The nanobody in this design covers a largely hydrophobic surface on subunit F of a V-type ATP synthase from Actinomycetes. The patch combines one side of a helix, the neighbouring strands and the loops that adjoin them.

Target: MSRHGVVVALGEEERVQGFALAGVRVVPAQDGTSVLEAWRELAPDAVVVILTRKAAQALGTRVRDSAALTVVLPR

Starting nanobody: QVQLQESGGGLVQAGGSLRLSCAASGSISSYDLMGWYRQAPGKQREFVAISIGGKTNEAGSVKGRFTISRDNAKNTVYLQMNSLEPEDTAVYYCNVFVGNAAYWGQGTQVTVSA

Folding the sequences together gives this model.
């Protein structure tokens, strides 16, 4: 059944918290360790992951291993 | 400020098609989120489709039937809805996320009769 899908935003809280008002699930992560942990626990129903630049830097090439579509914010 | 104008909703028989449009005023870049959500009576608003950073995706429940597209020159996002089912009946909302602020349209009603 699922079907549905969620859009997730992952990165520094001050950069991502506003996405909640746009219907996006926000996962705050302030440093590389937190980003990696959040990535490993990423919900299987995530279909799009919006990453801050720092979050994307912490993940490196790991973004290519996900089935979810990833988008890195330009700032 | 961003203003959104949705159009294209209506009443359609099952199996039919509709195309929704949402035009945004103001400065919108291709990296700003534009998307579609829907809400049926008594249910929570649910994700339908998103366009951001030159990429698009649709929810699994509508993938293959609904397609989002975007014309950045017109600041407009579209939702092509094919093979409509009564369960697709809902108010469809366009949204935009720009400059750490979310903007939502007023919604357009889609009703699919059996």
């Amino acid at each position: 059944m699922s079907r549905h899908g969620v859009v997730v935003a992952l990165g520094e809280e001050e950069r991502v918290q506003g996405f909640a008002l746009a219907g996006v699930r926000v996962v705050p992560a302030q440093d590389g360790t937190s980003v990696l942990e959040a990535w490993r626990e990423l919900a299987p129903d995530a279909v799009v992951v919006i990453l801050t630049r720092k979050a994307a830097q912490a993940l490196g090439t790991r973004v290519r291993d996900s089935a979810a579509l990833t988008v890195v914010l330009p700032r | 400020q961003v203003q959104l104008q949705e159009s294209g909703g209506g009443l359609v028989q099952a199996g039919g098609s509709l195309r929704l449009s949402c035009a945004a005023s103001g400065s919108i870049s291709s990296y700003d989120l534009m998307g579609w959500y829907r809400q049926a009576p008594g249910k929570q608003r649910e994700f339908v489709a998103i366009s951001i950073g030159g990429k698009t995706n649709e929810a699994g429940s509508v993938k293959g039937r609904f397609t989002i597209s975007r014309d950045n020159a017109k600041n407009t996002v579209y939702l092509q809805m094919n093979s409509l089912e009564p369960e697709d009946t809902a108010v469809y909302y366009c949204n935009v996320f720009v400059g750490n602020a979310a903007y939502w349209g007023q919604g357009t009603q889609v009703t699919v009769s059996a």

Residues are numbered sequentially along each chain, not by an antibody scheme. All structures are computed, and the effect of each substitution is inferred from them rather than measured.

At the start, the binder's CDR3 and W104 lie against the target helix around G18, F19, L21 and A22. Its CDR2 covers target strand residues V7, V48, I50, L69 and V71. Each round changes the parent, meaning the best design so far, and is compared with it.

Does N95I compromise predicted binding relative to the parent?

Prediction: Yes, severely. Binder N95, in CDR3, hydrogen-bonds to the backbone of target A22, and with isoleucine the complex cannot be modelled reliably. A branched hydrocarbon cannot make that bond and may also crowd the helix. The starting design remains the parent.

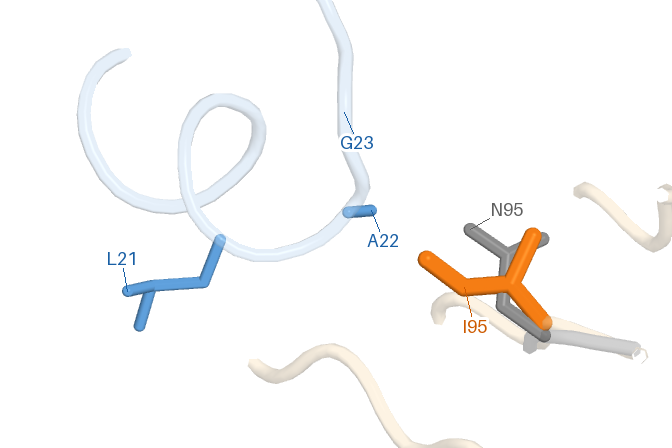
N95I, laid onto the parent's pose near target L21, A22 and G23, with the old side chain gray, the new one orange and target residues blue. The close-ups each come from a single predicted structure, whose polar contacts are dashed; the text counts only contacts that most of the models share.

Would N57W be likely to loosen the binder's hold on the target?

Prediction: Yes, the hold probably weakens. Binder N57, in CDR2, bonds to the backbone of target V47 and rests against V48. The tryptophan variant has no dependable pose, perhaps because its rigid double ring is hard to accommodate here. It is set aside.

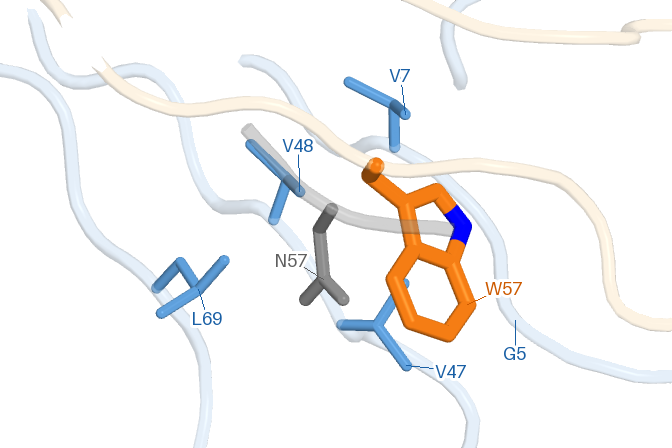
N57W beside target V47, V48 and L69.

How does modelled binding shift, if at all, with L33M?

Prediction: It shifts upward. In binder CDR1, leucine touches target F19, whereas methionine reaches both F19 and V24. A longer, unbranched chain plausibly follows this hydrophobic surface better. Binder E46 and S61 also pick up contacts with target H4. L33M is carried forward.

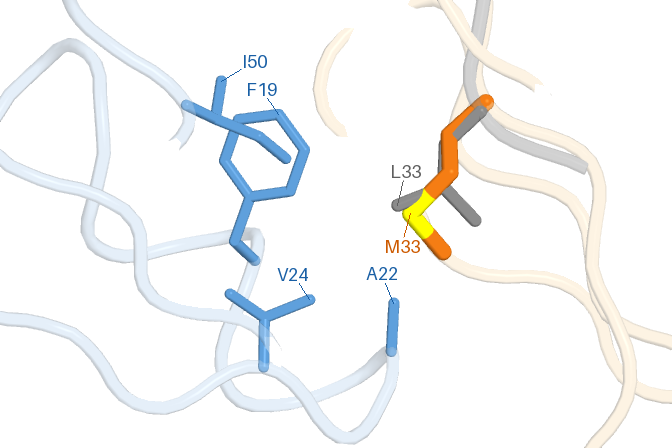
L33M among target F19, A22, V24 and I50.

Should the variant with G53A and F97Y be expected to bind worse than the parent?

Prediction: No, it should bind better. Binder position 53, in CDR2, only grazes target V71 before and after. In CDR3, tyrosine covers target G18, F19 and A22 just as phenylalanine does. These contacts do not explain the gain, and neither substitution can be credited alone. Both enter the parent.

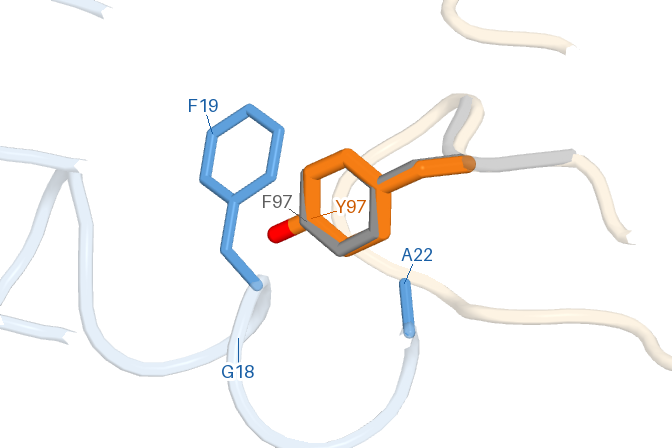
F97Y against target G18, F19 and A22.

Which direction does predicted binding move with K55R?

Prediction: It stays about flat. Binder K55, in CDR2, lies against target L69 and hydrogen-bonds to the backbone of T70. Arginine does both and adds target V71, while binder Y97 gains a bond to the target F19 backbone. Either long, basic side chain seems to serve, and the parent keeps lysine.

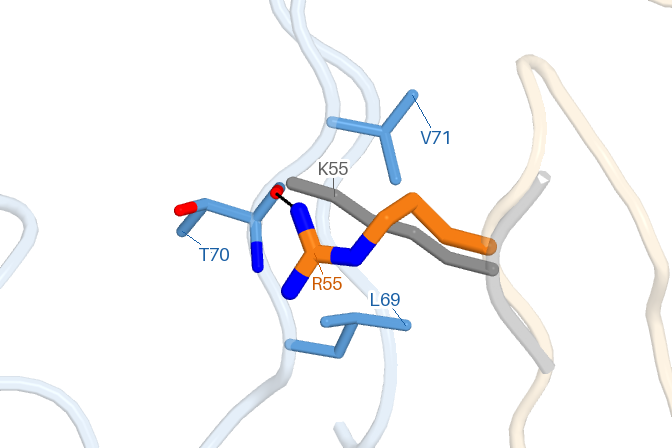
K55R alongside target L69, T70 and V71.

Does Y97W weaken computed binding compared with the parent?

Prediction: Yes, by a wide margin. Binder Y97 lies over target G18, F19 and A22, but the tryptophan variant yields no trustworthy complex. The small glycine and alanine may form a shallow seat that suits a single ring better than a fused pair. Tyrosine stays.

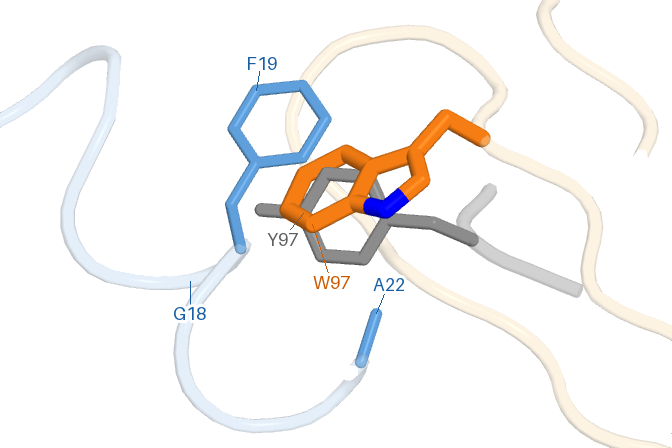
Y97W at target G18, F19 and A22.

Is N95R likely to compromise the binder's grip?

Prediction: Yes, the grip probably becomes far weaker. No reliable pose replaces the one in which binder N95 bonds to the target A22 backbone. Arginine can donate hydrogen bonds, so polarity alone appears insufficient, and its length and charge may not fit so near the helix. Asparagine is retained.

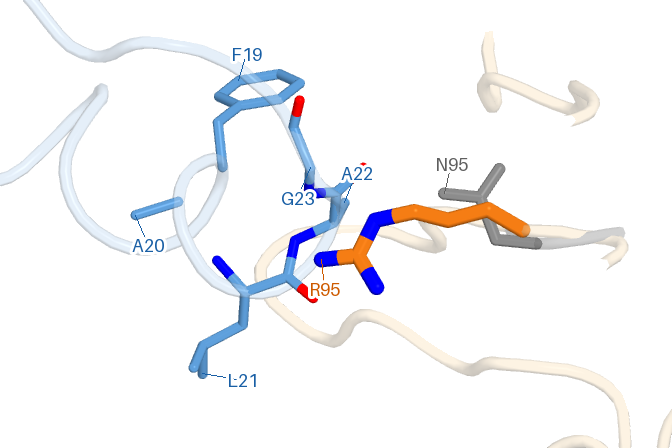
N95R, overlaid on the parent's pose beside target F19 through G23.

What shift, if any, is expected in binding with I50L?

Prediction: A large shift downward. Leucine at this binder CDR2 position touches target V7 and V48, as isoleucine does. Elsewhere, binder Y37 gains a bond to the target A22 backbone, but binder N57 loses its bond to target V47 and binder A59 leaves target H4. Moving the side chain's branch point may be enough to reseat the binder. The parent is unchanged.

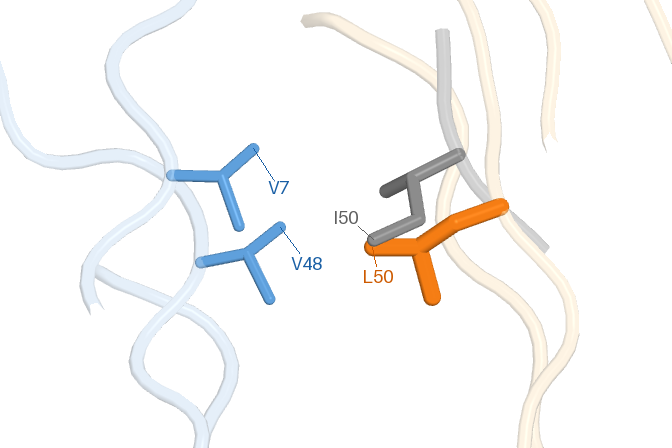
I50L facing target V7 and V48.

Is the K55Y variant predicted to bind worse than the parent?

Prediction: Yes, much worse. The binder's lysine pairs a flexible chain against target L69 with an amine that bonds to the T70 backbone. With tyrosine, the binder's placement becomes uncertain. A stiff ring probably cannot bring its hydroxyl to the same spot, and the variant is dropped.

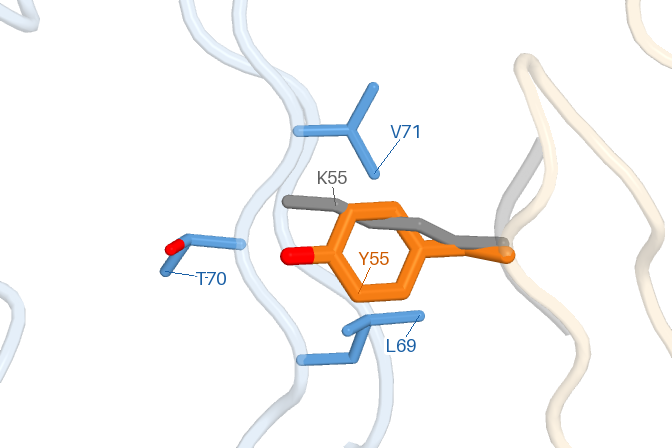
K55Y, placed on the parent's pose by target L69, T70 and V71.

Which way does I50T move modelled binding?

Prediction: Sharply downward. Binder I50 sits against target V7 and V48, and threonine leaves no convincing pose. It branches like isoleucine but is shorter and brings a hydroxyl to a greasy surface. Taken with the leucine result, this suggests that both shape and hydrophobicity matter, so isoleucine remains.

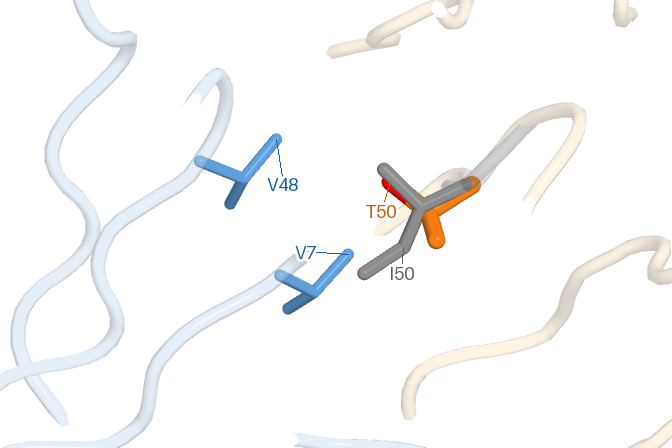
I50T, superimposed on the parent's pose near target V7 and V48.

Does Y97V compromise predicted binding?

Prediction: Yes, heavily. Of the target residues under the binder's tyrosine, valine keeps only F19 and gives up G18 and A22. Binder Y37 gains a bond to the target A22 backbone, which does not make up the difference. Valine is probably too short to span the helix face, and it is not kept.

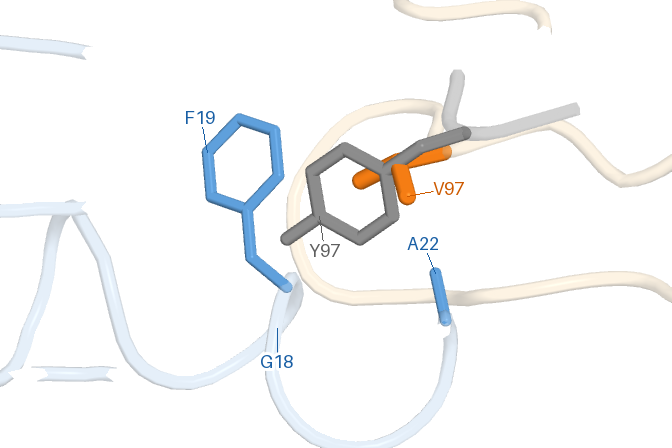
Y97V next to target G18, F19 and A22.

Would N95A together with Y97H be likely to weaken the hold?

Prediction: Yes, the hold probably loosens. The binder's alanine loses the bond to target A22 and scarcely reaches it, while the histidine covers target G18 and F19 but not A22. Binder Y37 again bonds to that residue's backbone. The loss cannot be split between the substitutions, though it is milder than with N95I or N95R, hinting that position 95 tolerates a small side chain more readily. Neither is adopted.

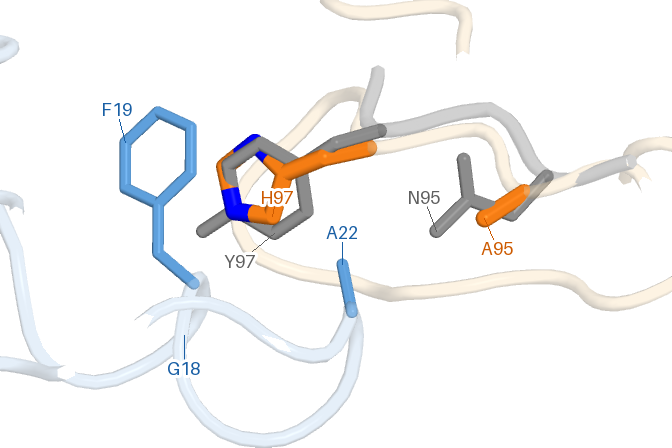
N95A and Y97H near target G18, F19 and A22.

How is binding expected to shift with I52F and N57Y?

Prediction: It shifts far downward. In binder CDR2, F52 keeps target I50 and V71 and adds L73. Binder Y57 touches target V47, V48 and L69 but lacks asparagine's backbone bond. Meanwhile binder I50 loses target V48, and binder A59 and G60 lose target H4 and R3. The added rings may together push the binder out of position. The parent stands.

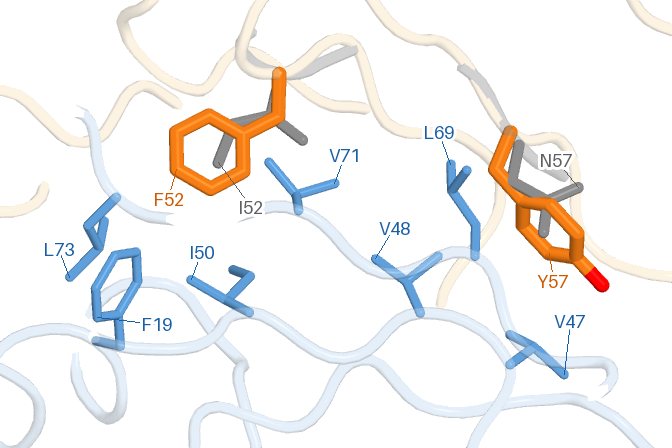
I52F and N57Y among target V47, V48, I50, L69, V71 and L73.

Should the K55M variant be expected to bind less well than the parent?

Prediction: Yes, far less well. Methionine preserves the contact with target L69 but loses the bond to the T70 backbone, and binder G60 loses its backbone bond with target R3. Since methionine resembles lysine without the charged tip, that tip is probably what this position needs. Lysine stays.

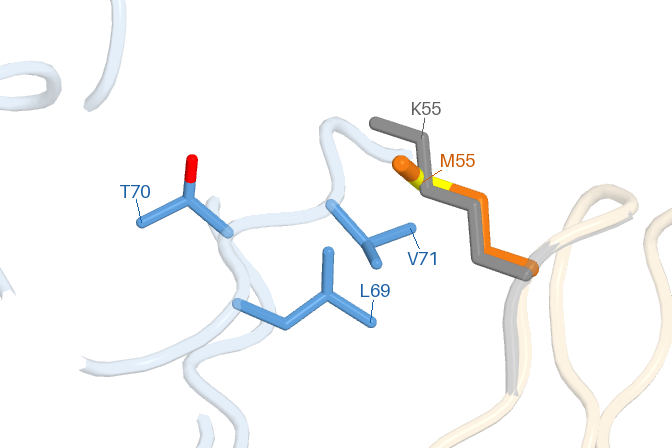
K55M beside target L69, T70 and V71.

In which direction do Y31A and Y97K take computed binding?

Prediction: Downward. Binder Y31, in CDR1, touches target P74 in the starting design but has no stable contact in this parent, nor does alanine. Binder K97 keeps target G18 and F19 and loses A22. Binder M33, I52 and N57 gain contacts, while those with target T70, H4 and R3 from binder K55, A59 and G60 disappear. Losing the ring at 97 is a plausible cause, but it is not isolated. The pair is discarded.

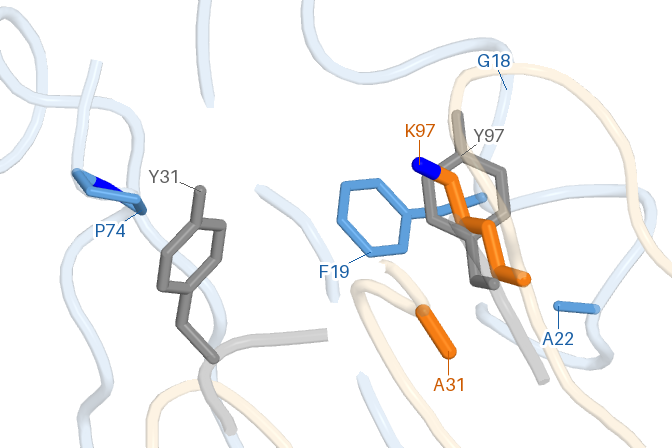
Y31A and Y97K with target G18, F19, A22 and P74.

Does N57K compromise modelled binding relative to the parent?

Prediction: No, it is an improvement. Binder K57 gives up asparagine's bond to the target V47 backbone and lies against V48 and L69, although binder I50 loses touch with target V48. That bond is evidently dispensable. Lysine's slender chain may settle along the hydrophobic strands more easily than the rings tried here, leaving its charge toward water. N57K joins the parent.

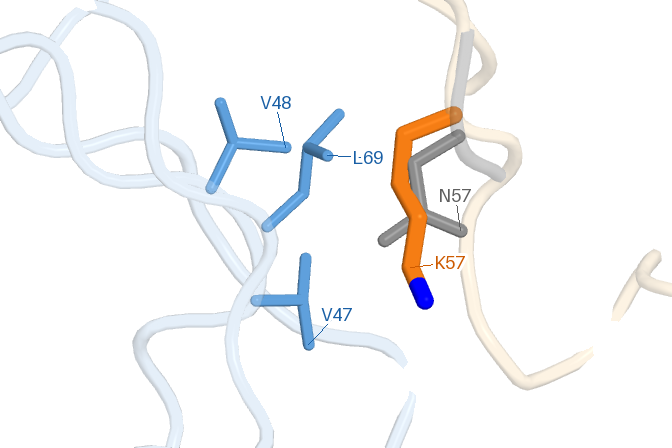
N57K by target V47, V48 and L69.

Are M33F and I52L together likely to loosen the binder's hold?

Prediction: Yes, probably by a lot. Binder F33 keeps target F19 and V24 and adds target I50, while binder L52 touches target I50 and V71 as isoleucine does. Binder I50 even regains target V48. The contacts do not account for the decline, and either substitution could be responsible. Both are left behind.

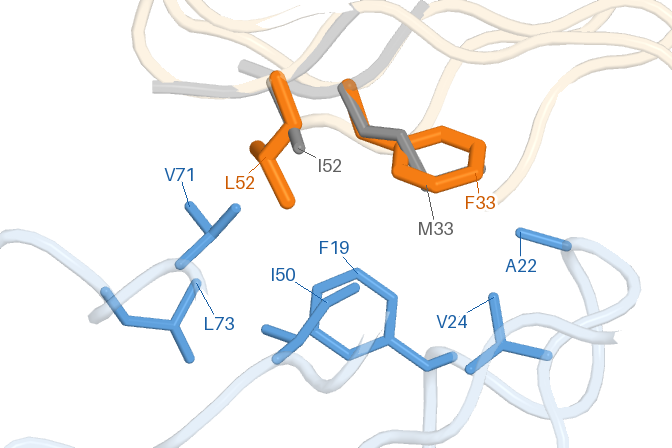
M33F and I52L among target F19, A22, V24, I50 and V71.

What happens to predicted binding with M33Q and A102D?

Prediction: It falls steeply. Binder M33 rests on target F19 and V24, and binder A102, in CDR3, on target L21 and A22. The variant has no credible pose. Both substitutions put polar groups against hydrophobic surface, so either might be costly. The parent keeps its residues.

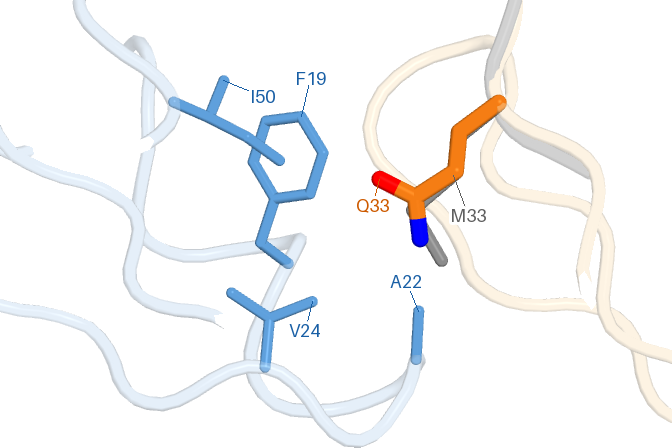
M33Q, laid onto the parent's pose near target F19, A22, V24 and I50.

Is the variant with A102D alone expected to bind worse than the parent?

Prediction: Yes, far worse, and again the binder cannot be placed reliably. Replacing the methyl group beside target L21 and A22 with a carboxylate probably buries an unpaired charge. This substitution suffices for a drop like the previous round's, leaving the effect of M33Q unknown. Alanine stays.

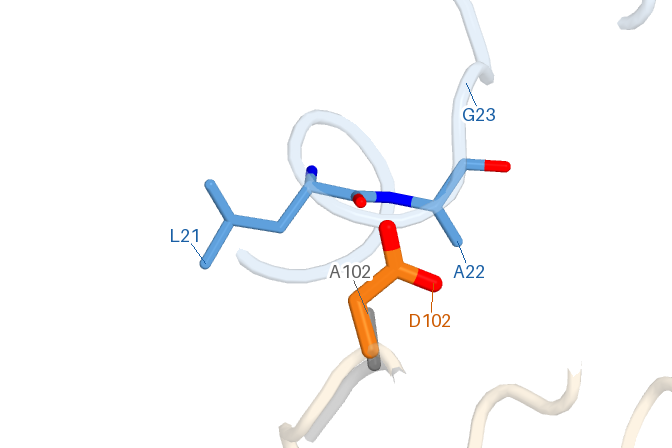
A102D, overlaid on the parent's pose beside target L21, A22 and G23.

The best design overall carries L33M, G53A, N57K and F97Y. It is predicted to bind far better than the starting nanobody, and its interface is modelled with confidence.

Final nanobody: QVQLQESGGGLVQAGGSLRLSCAASGSISSYDMMGWYRQAPGKQREFVAISIAGKTKEAGSVKGRFTISRDNAKNTVYLQMNSLEPEDTAVYYCNVYVGNAAYWGQGTQVTVSA

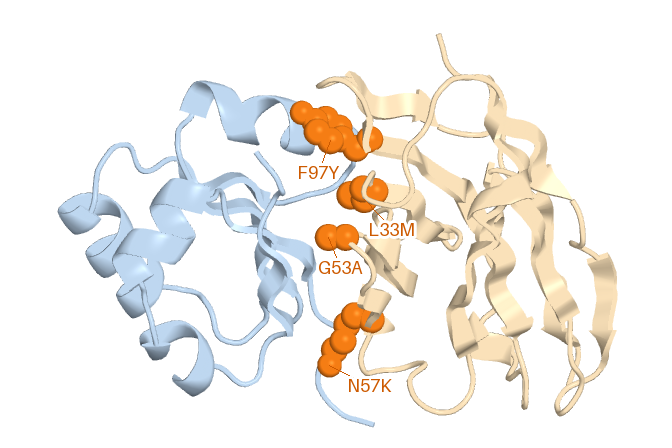
The final complex, with the target pale blue, the binder pale orange and side chains that differ from the start as orange spheres.

At the target helix, the predictions favor a single aromatic ring at binder position 97 over G18, F19 and A22, and methionine at 33 against target F19 and V24. They favor alanine over aspartate at binder 102, and asparagine at 95 to bond with the target A22 backbone. Binder Y37 and W104, never varied, add bonds to the backbones of target G23 and L21.

On the target strands, they favor isoleucine at binder 50 against V7, lysine or arginine at 55 to reach the T70 backbone, and lysine at 57 along V48 and L69. Binder I52 covers target I50 and V71, though it is never changed alone. Binder E46, F47 and A59 through S61 complete the interface around target H4.

The predictions argue against tryptophan at binder 57 or 97, valine at 97, isoleucine or arginine at 95, leucine or threonine at 50, and tyrosine or methionine at 55. Extra contacts are no guarantee of a gain. This surface appears to want closely fitted hydrophobic side chains, with polar groups placed where they can reach exposed backbone or water.